Scientist: How does a small protein grip a surface where charged side chains sit among alanines, prolines and exposed backbone? That is the problem posed by this site on a DUF4440 domain-containing protein, and our candidate is an 88-residue minibinder.

The target: MTRRLLPLLFVAGPLVPVASAQSDGPRMPAAEAAVRATLDALFDGMRAGDSSAVRDVFHDDARLHTAGGPSDTAGVSETPVDAFVAAVGQPRERVWDERTWDVAVRVDGPLASAWVPYVFYRGDERSHCGVNAVQLVRGPDGWRILQLTDTRRQACDVPPEVQKSR

The starting binder: MKEVKEIKLGNSDDKEASEEFKKKIEEVKDKLIEIAKASFKELFKKEEELKEYFEDVEADIQLYSDGTIKKTFYFDFKGKKEKVTITL

Colleague: The structures and the changes in binding are all computed predictions, with no measurement to confirm them.

Scientist: Would the replacements A59W and D76E hurt how this binder sticks to the target?

Colleague: Yes, they're predicted to hurt. They add a bulky ring to the binder's second strand and lengthen an acid on its third. Neither this variant nor the start docks convincingly, so contacts can't explain it. The start remains the current lead.

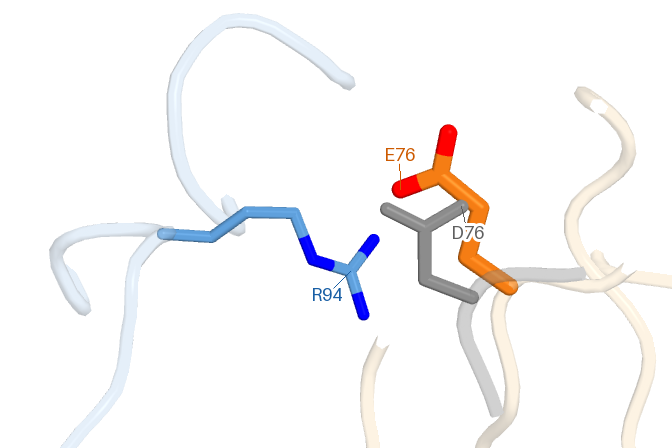
D76E is shown with target Arg94, with the old side chain gray, the new one orange and the target blue. Throughout, dashed lines are the polar contacts of just the one model drawn; the text counts only contacts that most of the models share.

Scientist: Do D14I and Y64S do anything to binding at all?

Colleague: Yes, they weaken predicted binding. A binder loop trades an acid for a hydrophobic side chain, and the second strand loses an aromatic ring. The binder's placement is still uncertain, and so is the cause.

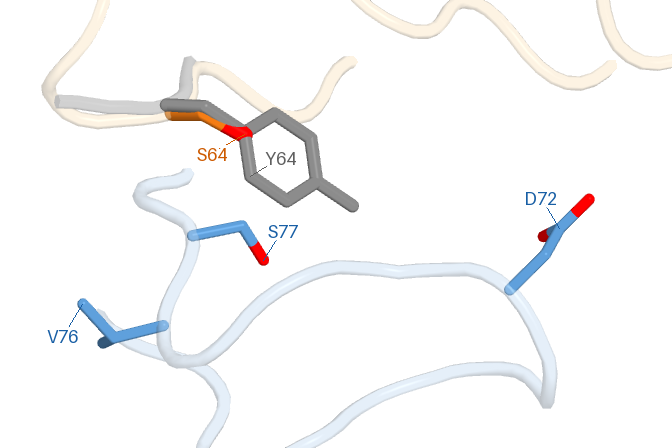
Y64S is shown with target Asp72, Val76 and Ser77.

Scientist: For F40N with I61Y, which way does binding move?

Colleague: Downward, in the prediction. The binder's second helix exchanges a ring for a small amide, while its second strand gains a ring. Again there is no reliable complex to interpret, and we keep the start.

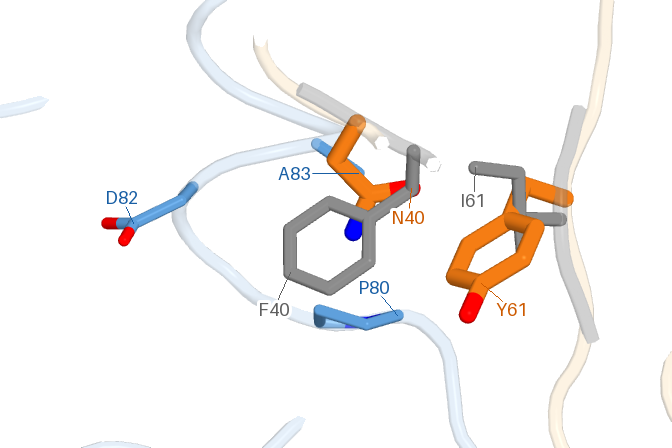
I61Y and F40N appear with target Pro80, Asp82 and Ala83.

Scientist: Would E47L with E58W help or hurt the interaction?

Colleague: Help, by a large predicted margin. The binder now has a definite placement: Trp58 on its second strand rests against target Arg122, and Leu47 on its second helix grazes target Gln90. Added nonpolar surface may help seat it, though neither replacement can take the credit alone. This becomes the current lead.

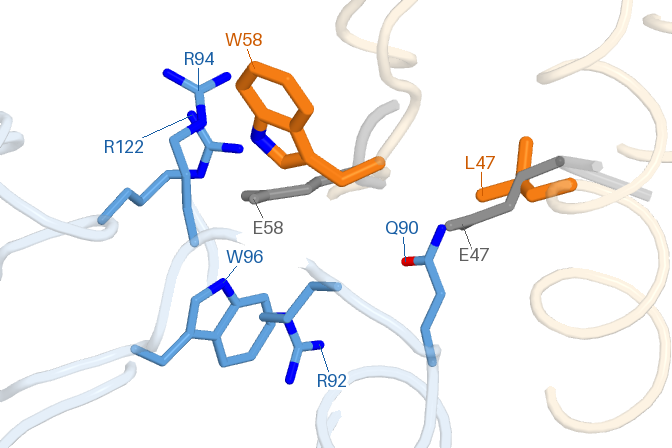
E58W and E47L appear with target Gln90, Arg92, Arg94, Trp96 and Arg122.

Scientist: What verdict would you give D14S with F44L?

Colleague: Unfavourable; predicted binding goes down. Binder position 14 makes no lasting contact either way. Phe44, on the binder's second helix, covers target Ala86, Ala87 and Gln90, whereas leucine misses Ala87. Binder Phe40 and Glu48 also lose contacts, suggesting a looser helix that gains along the strands don't offset.

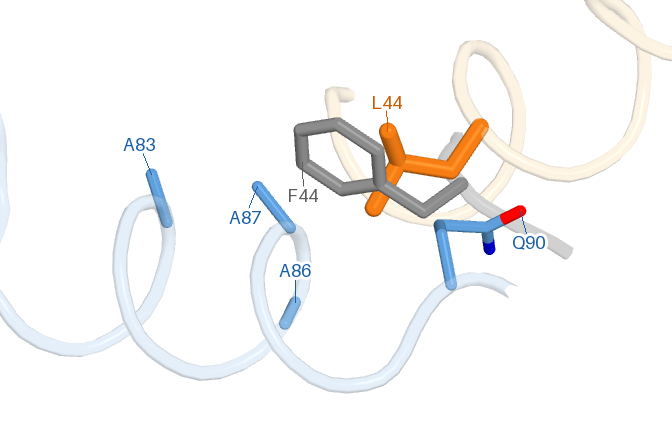
F44L is shown with target Ala83, Ala86, Ala87 and Gln90.

Scientist: Would K8I, W58E and F75V together hurt binding?

Colleague: Yes, they're expected to. Binder Glu58 replaces ring packing with a salt bridge to target Arg122 and a hydrogen bond to target Trp96, but the binder shifts, losing a backbone hydrogen bond to target Gln90. Its strand positions 8 and 75 never engage the target, so any harm there would be indirect, perhaps through the fold.

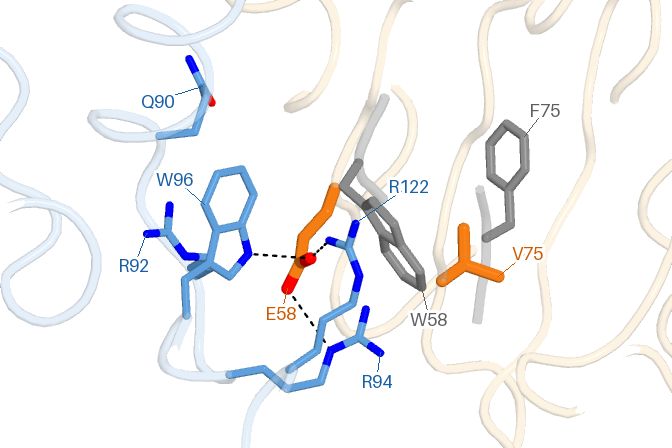
W58E and F75V appear with target Gln90, Arg92, Arg94, Trp96 and Arg122.

Scientist: Does combining W58E, L63K and K81F do anything to binding?

Colleague: Yes, it strengthens predicted binding, and all three join Leu47 in the current lead. Binder Glu58 again pairs with target Arg122 and Trp96, while Lys63 keeps leucine's backbone bond to target Glu78 and contact with Pro80. On the binder's fourth strand, Lys81 had a salt bridge to target Glu125 but sat near the positive Arg94 and Arg122; phenylalanine lies against all three. Relief of that repulsion may contribute, though it isn't isolated.

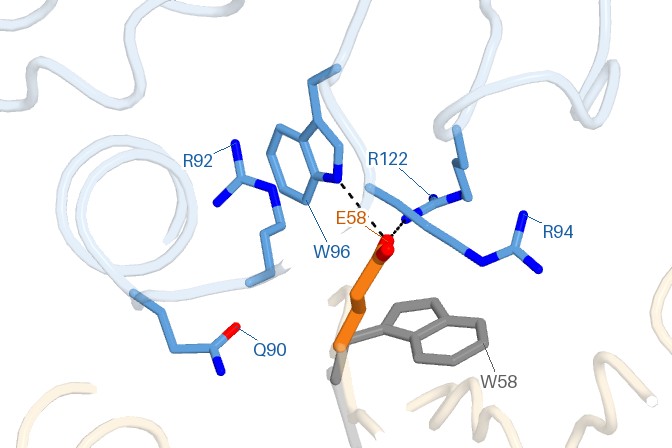
W58E is shown with target Gln90, Arg92, Arg94, Trp96 and Arg122.

Scientist: In which direction do A59V, D60E and K70V take binding?

Colleague: There's no clear predicted change, so the current lead stays. The longer acid at binder position 60 reaches target Arg152 as well as Arg122, but a backbone bond to target Gln90 disappears, possibly cancelling any benefit. Binder position 59 still only brushes target Ala87, and 70 stays out of contact.

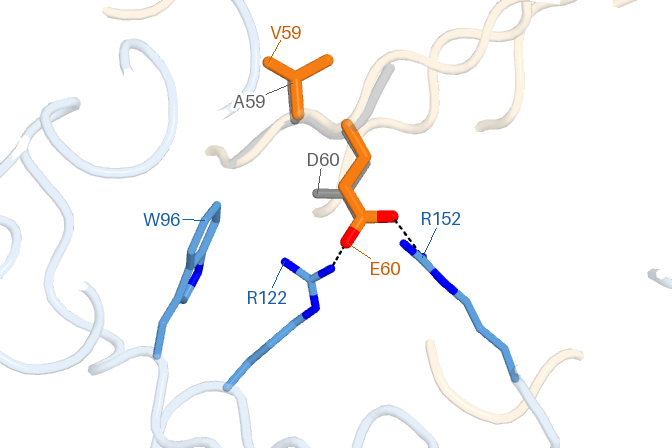
D60E and A59V appear with target Trp96, Arg122 and Arg152.

Scientist: Would just A59V and K70V help or hurt?

Colleague: Neither, really, in the prediction. Both positions remain marginal to the interface, though binder Glu48 loses its hydrogen bond to target Gln90. The similar result with and without D60E suggests its extra salt bridge adds little. Neither valine is kept.

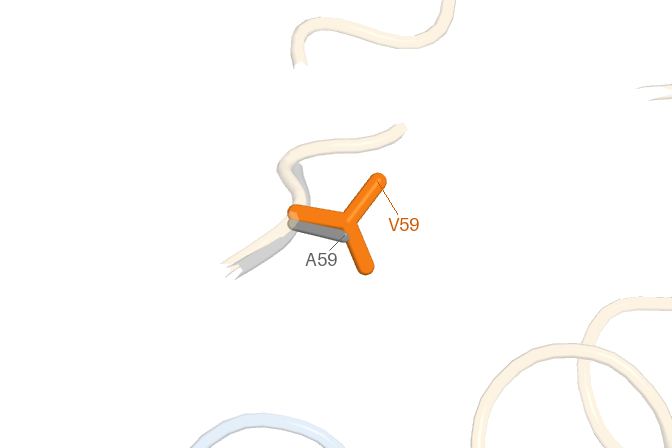
A59V is shown with no target residue near enough to draw.

Scientist: What's your verdict on F44I with A59L?

Colleague: Strongly unfavourable; predicted binding drops sharply. Binder Phe44 spans target Ala83, Ala86, Ala87 and Gln90, but isoleucine reaches only Ala86. Binder Leu59, like alanine, just skims target Ala87. Small alanines leave a shallow surface that a broad ring probably covers best, although crowding by Leu59 can't be excluded.

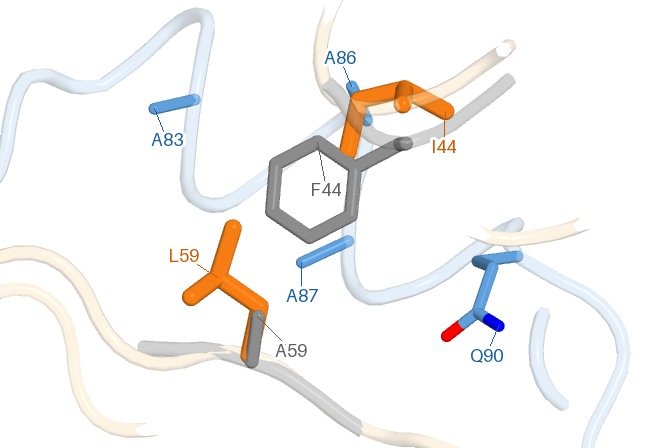
F44I and A59L appear with target Ala83, Ala86, Ala87 and Gln90.

Scientist: Would K51T, E58M and Q62R hurt the binder's hold?

Colleague: Yes, they're predicted to hurt badly. Binder Thr51 loses lysine's hydrogen bond to the backbone of target Pro91. Binder Met58 touches target Trp96 and Arg122 without glutamate's hydrogen bond or salt bridge. Binder Arg62 trades glutamine's bond to target Ser77 for bonds to Thr66 and Thr79, but approaches Arg152. Removing an acid and adding a base probably suits this arginine-rich patch poorly.

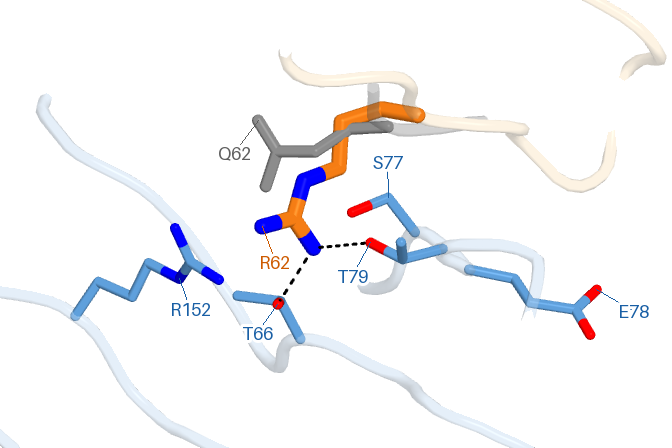
Q62R is shown with target Thr66, Ser77, Glu78, Thr79 and Arg152.

Scientist: Do L47T and E48W affect binding at all?

Colleague: Yes, they greatly weaken it in the model. Binder Leu47 leans on target Gln90, and binder Glu48 hydrogen-bonds to it. Threonine scarcely reaches it, and tryptophan meets target Pro91 instead. Binder Lys51 and Val57 lose hydrogen bonds too, so the hold on this target loop seems to unravel.

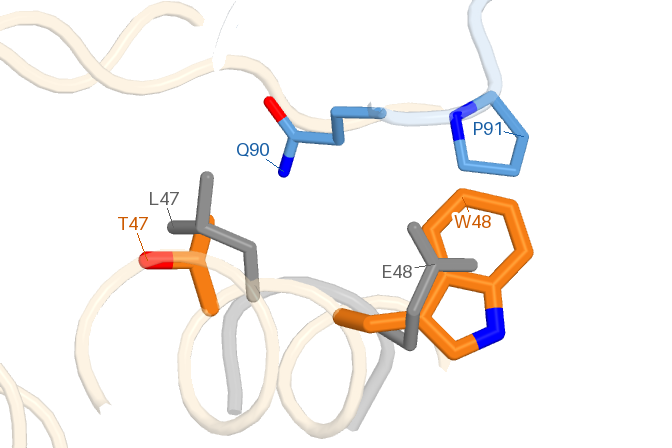
E48W and L47T appear with target Gln90 and Pro91.

Scientist: Which way does binding go with F44E and D60E?

Colleague: Downward; predicted binding deteriorates. Binder Glu44 keeps contact with target Gln90 but abandons the alanines, while binder Glu60 again adds a bridge to target Arg152. Since D60E looks neutral in the earlier comparison, the likelier cause is a charge replacing the ring over a nonpolar patch.

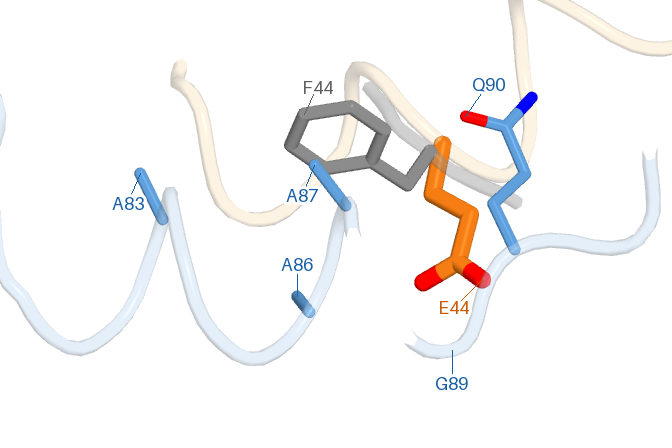
F44E is shown with target Ala83, Ala86, Ala87, Gly89 and Gln90.

Scientist: Would I61L, Y74S and F81N help or hurt?

Colleague: Hurt, and the predicted loss is large. Binder Leu61 preserves the backbone bond to target Thr79 and adds contact with Pro80. But binder Ser74 hardly reaches target Arg122, where tyrosine rested, and binder Asn81 leaves that arginine and only grazes target Arg94 and Glu125. Aromatic rings can lie along arginine side chains, so losing both plausibly outweighs the new salt bridges elsewhere.

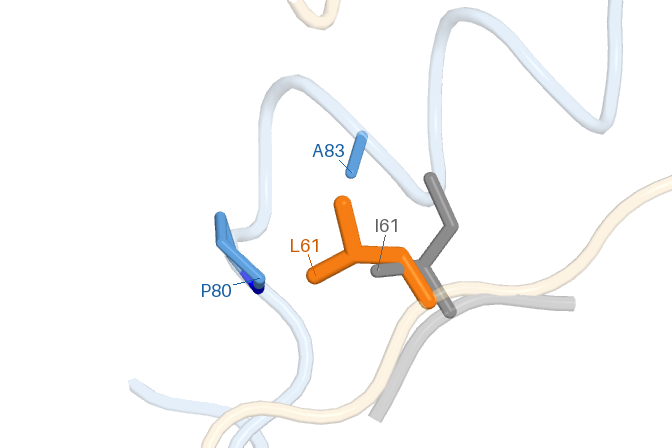
I61L is shown with target Pro80 and Ala83.

Scientist: How would you judge D56F with F81I?

Colleague: Very unfavourable; computed binding falls steeply. Binder Asp56, on the second strand, sits against target Arg92 and bonds to the backbone of Glu93. The variant docks differently, with its Phe56 over target Ala83 and Ala87, and its Ile81 retaining only target Arg122. That rearrangement makes blame hard to divide.

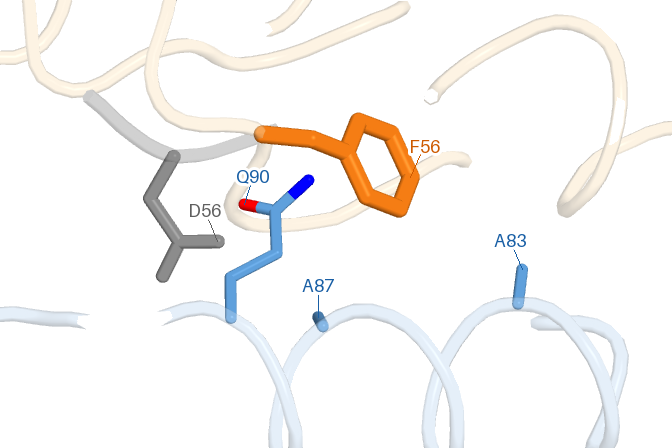
D56F appears with target Ala83, Ala87 and Gln90, with the old binder overlaid on the new placement.

Scientist: Would D13P, F40E and V57I hurt binding?

Colleague: Yes, that's the prediction. Proline removes a binder loop acid from beside target Glu125, but binder Ser12 loses its hydrogen bond there. Binder Ile57 lacks valine's backbone bond to target Gln90. Binder Glu40 still meets target Pro80 and Ala83, though a charge probably suits those nonpolar residues less than a ring does.

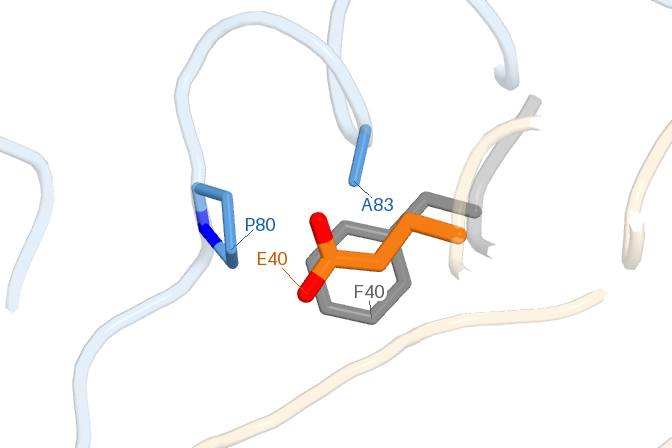
F40E is shown with target Pro80 and Ala83.

Scientist: Do S39D, L43E and A59V change binding at all?

Colleague: Yes, they're predicted to weaken it. Binder positions 39 and 43 stay clear of the target, and 59 still only brushes target Ala87. Binder Val57 loses its backbone bond to target Gln90, but contacts explain little else. The new acids might unsettle the binder's second helix.

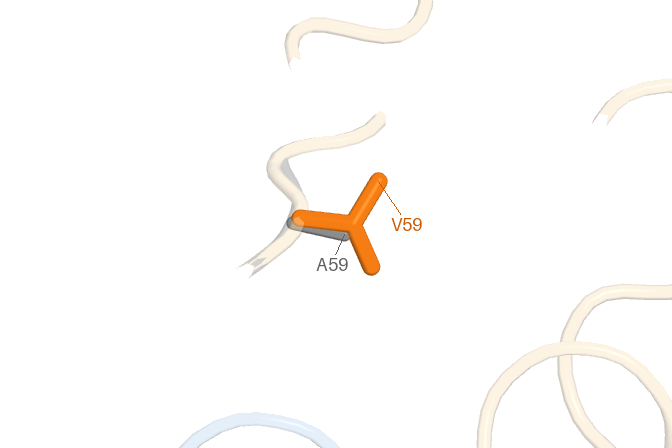
A59V appears without any target residue close enough to include.

Scientist: Which design comes out best overall?

Colleague: The current lead, with far better predicted binding than the start and a confidently modelled interface. It carries E47L, L63K and K81F, position 58 having returned to glutamate.

Its sequence: MKEVKEIKLGNSDDKEASEEFKKKIEEVKDKLIEIAKASFKELFKKLEELKEYFEDVEADIQKYSDGTIKKTFYFDFKGKFEKVTITL

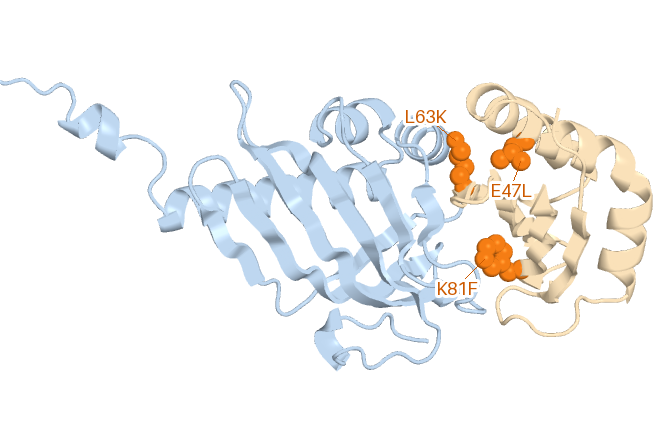
The final complex shows the target in pale blue and the binder in pale orange, with side chains changed from the start as orange spheres.

Scientist: So what does this target want from a binder?

Colleague: The predictions favour a helix and a sheet working together, though grouped replacements leave individual preferences as inferences. On the binder's helix, they favour rings at 40 and especially 44 over the target's proline and alanines, with Leu47, Glu48 and Lys51 holding target Gln90 and Pro91. Along the binder's second strand, they favour backbone hydrogen bonds from 57, 61 and 63, plus Asp56 against the target loop. Around target Arg122, they favour binder acids at 58 and 60 and aromatic rings at 74 and 81.

They argue against shrinking those rings, putting charge over the alanines, bringing positive side chains near the arginines, or assuming that positions outside the interface are free to change.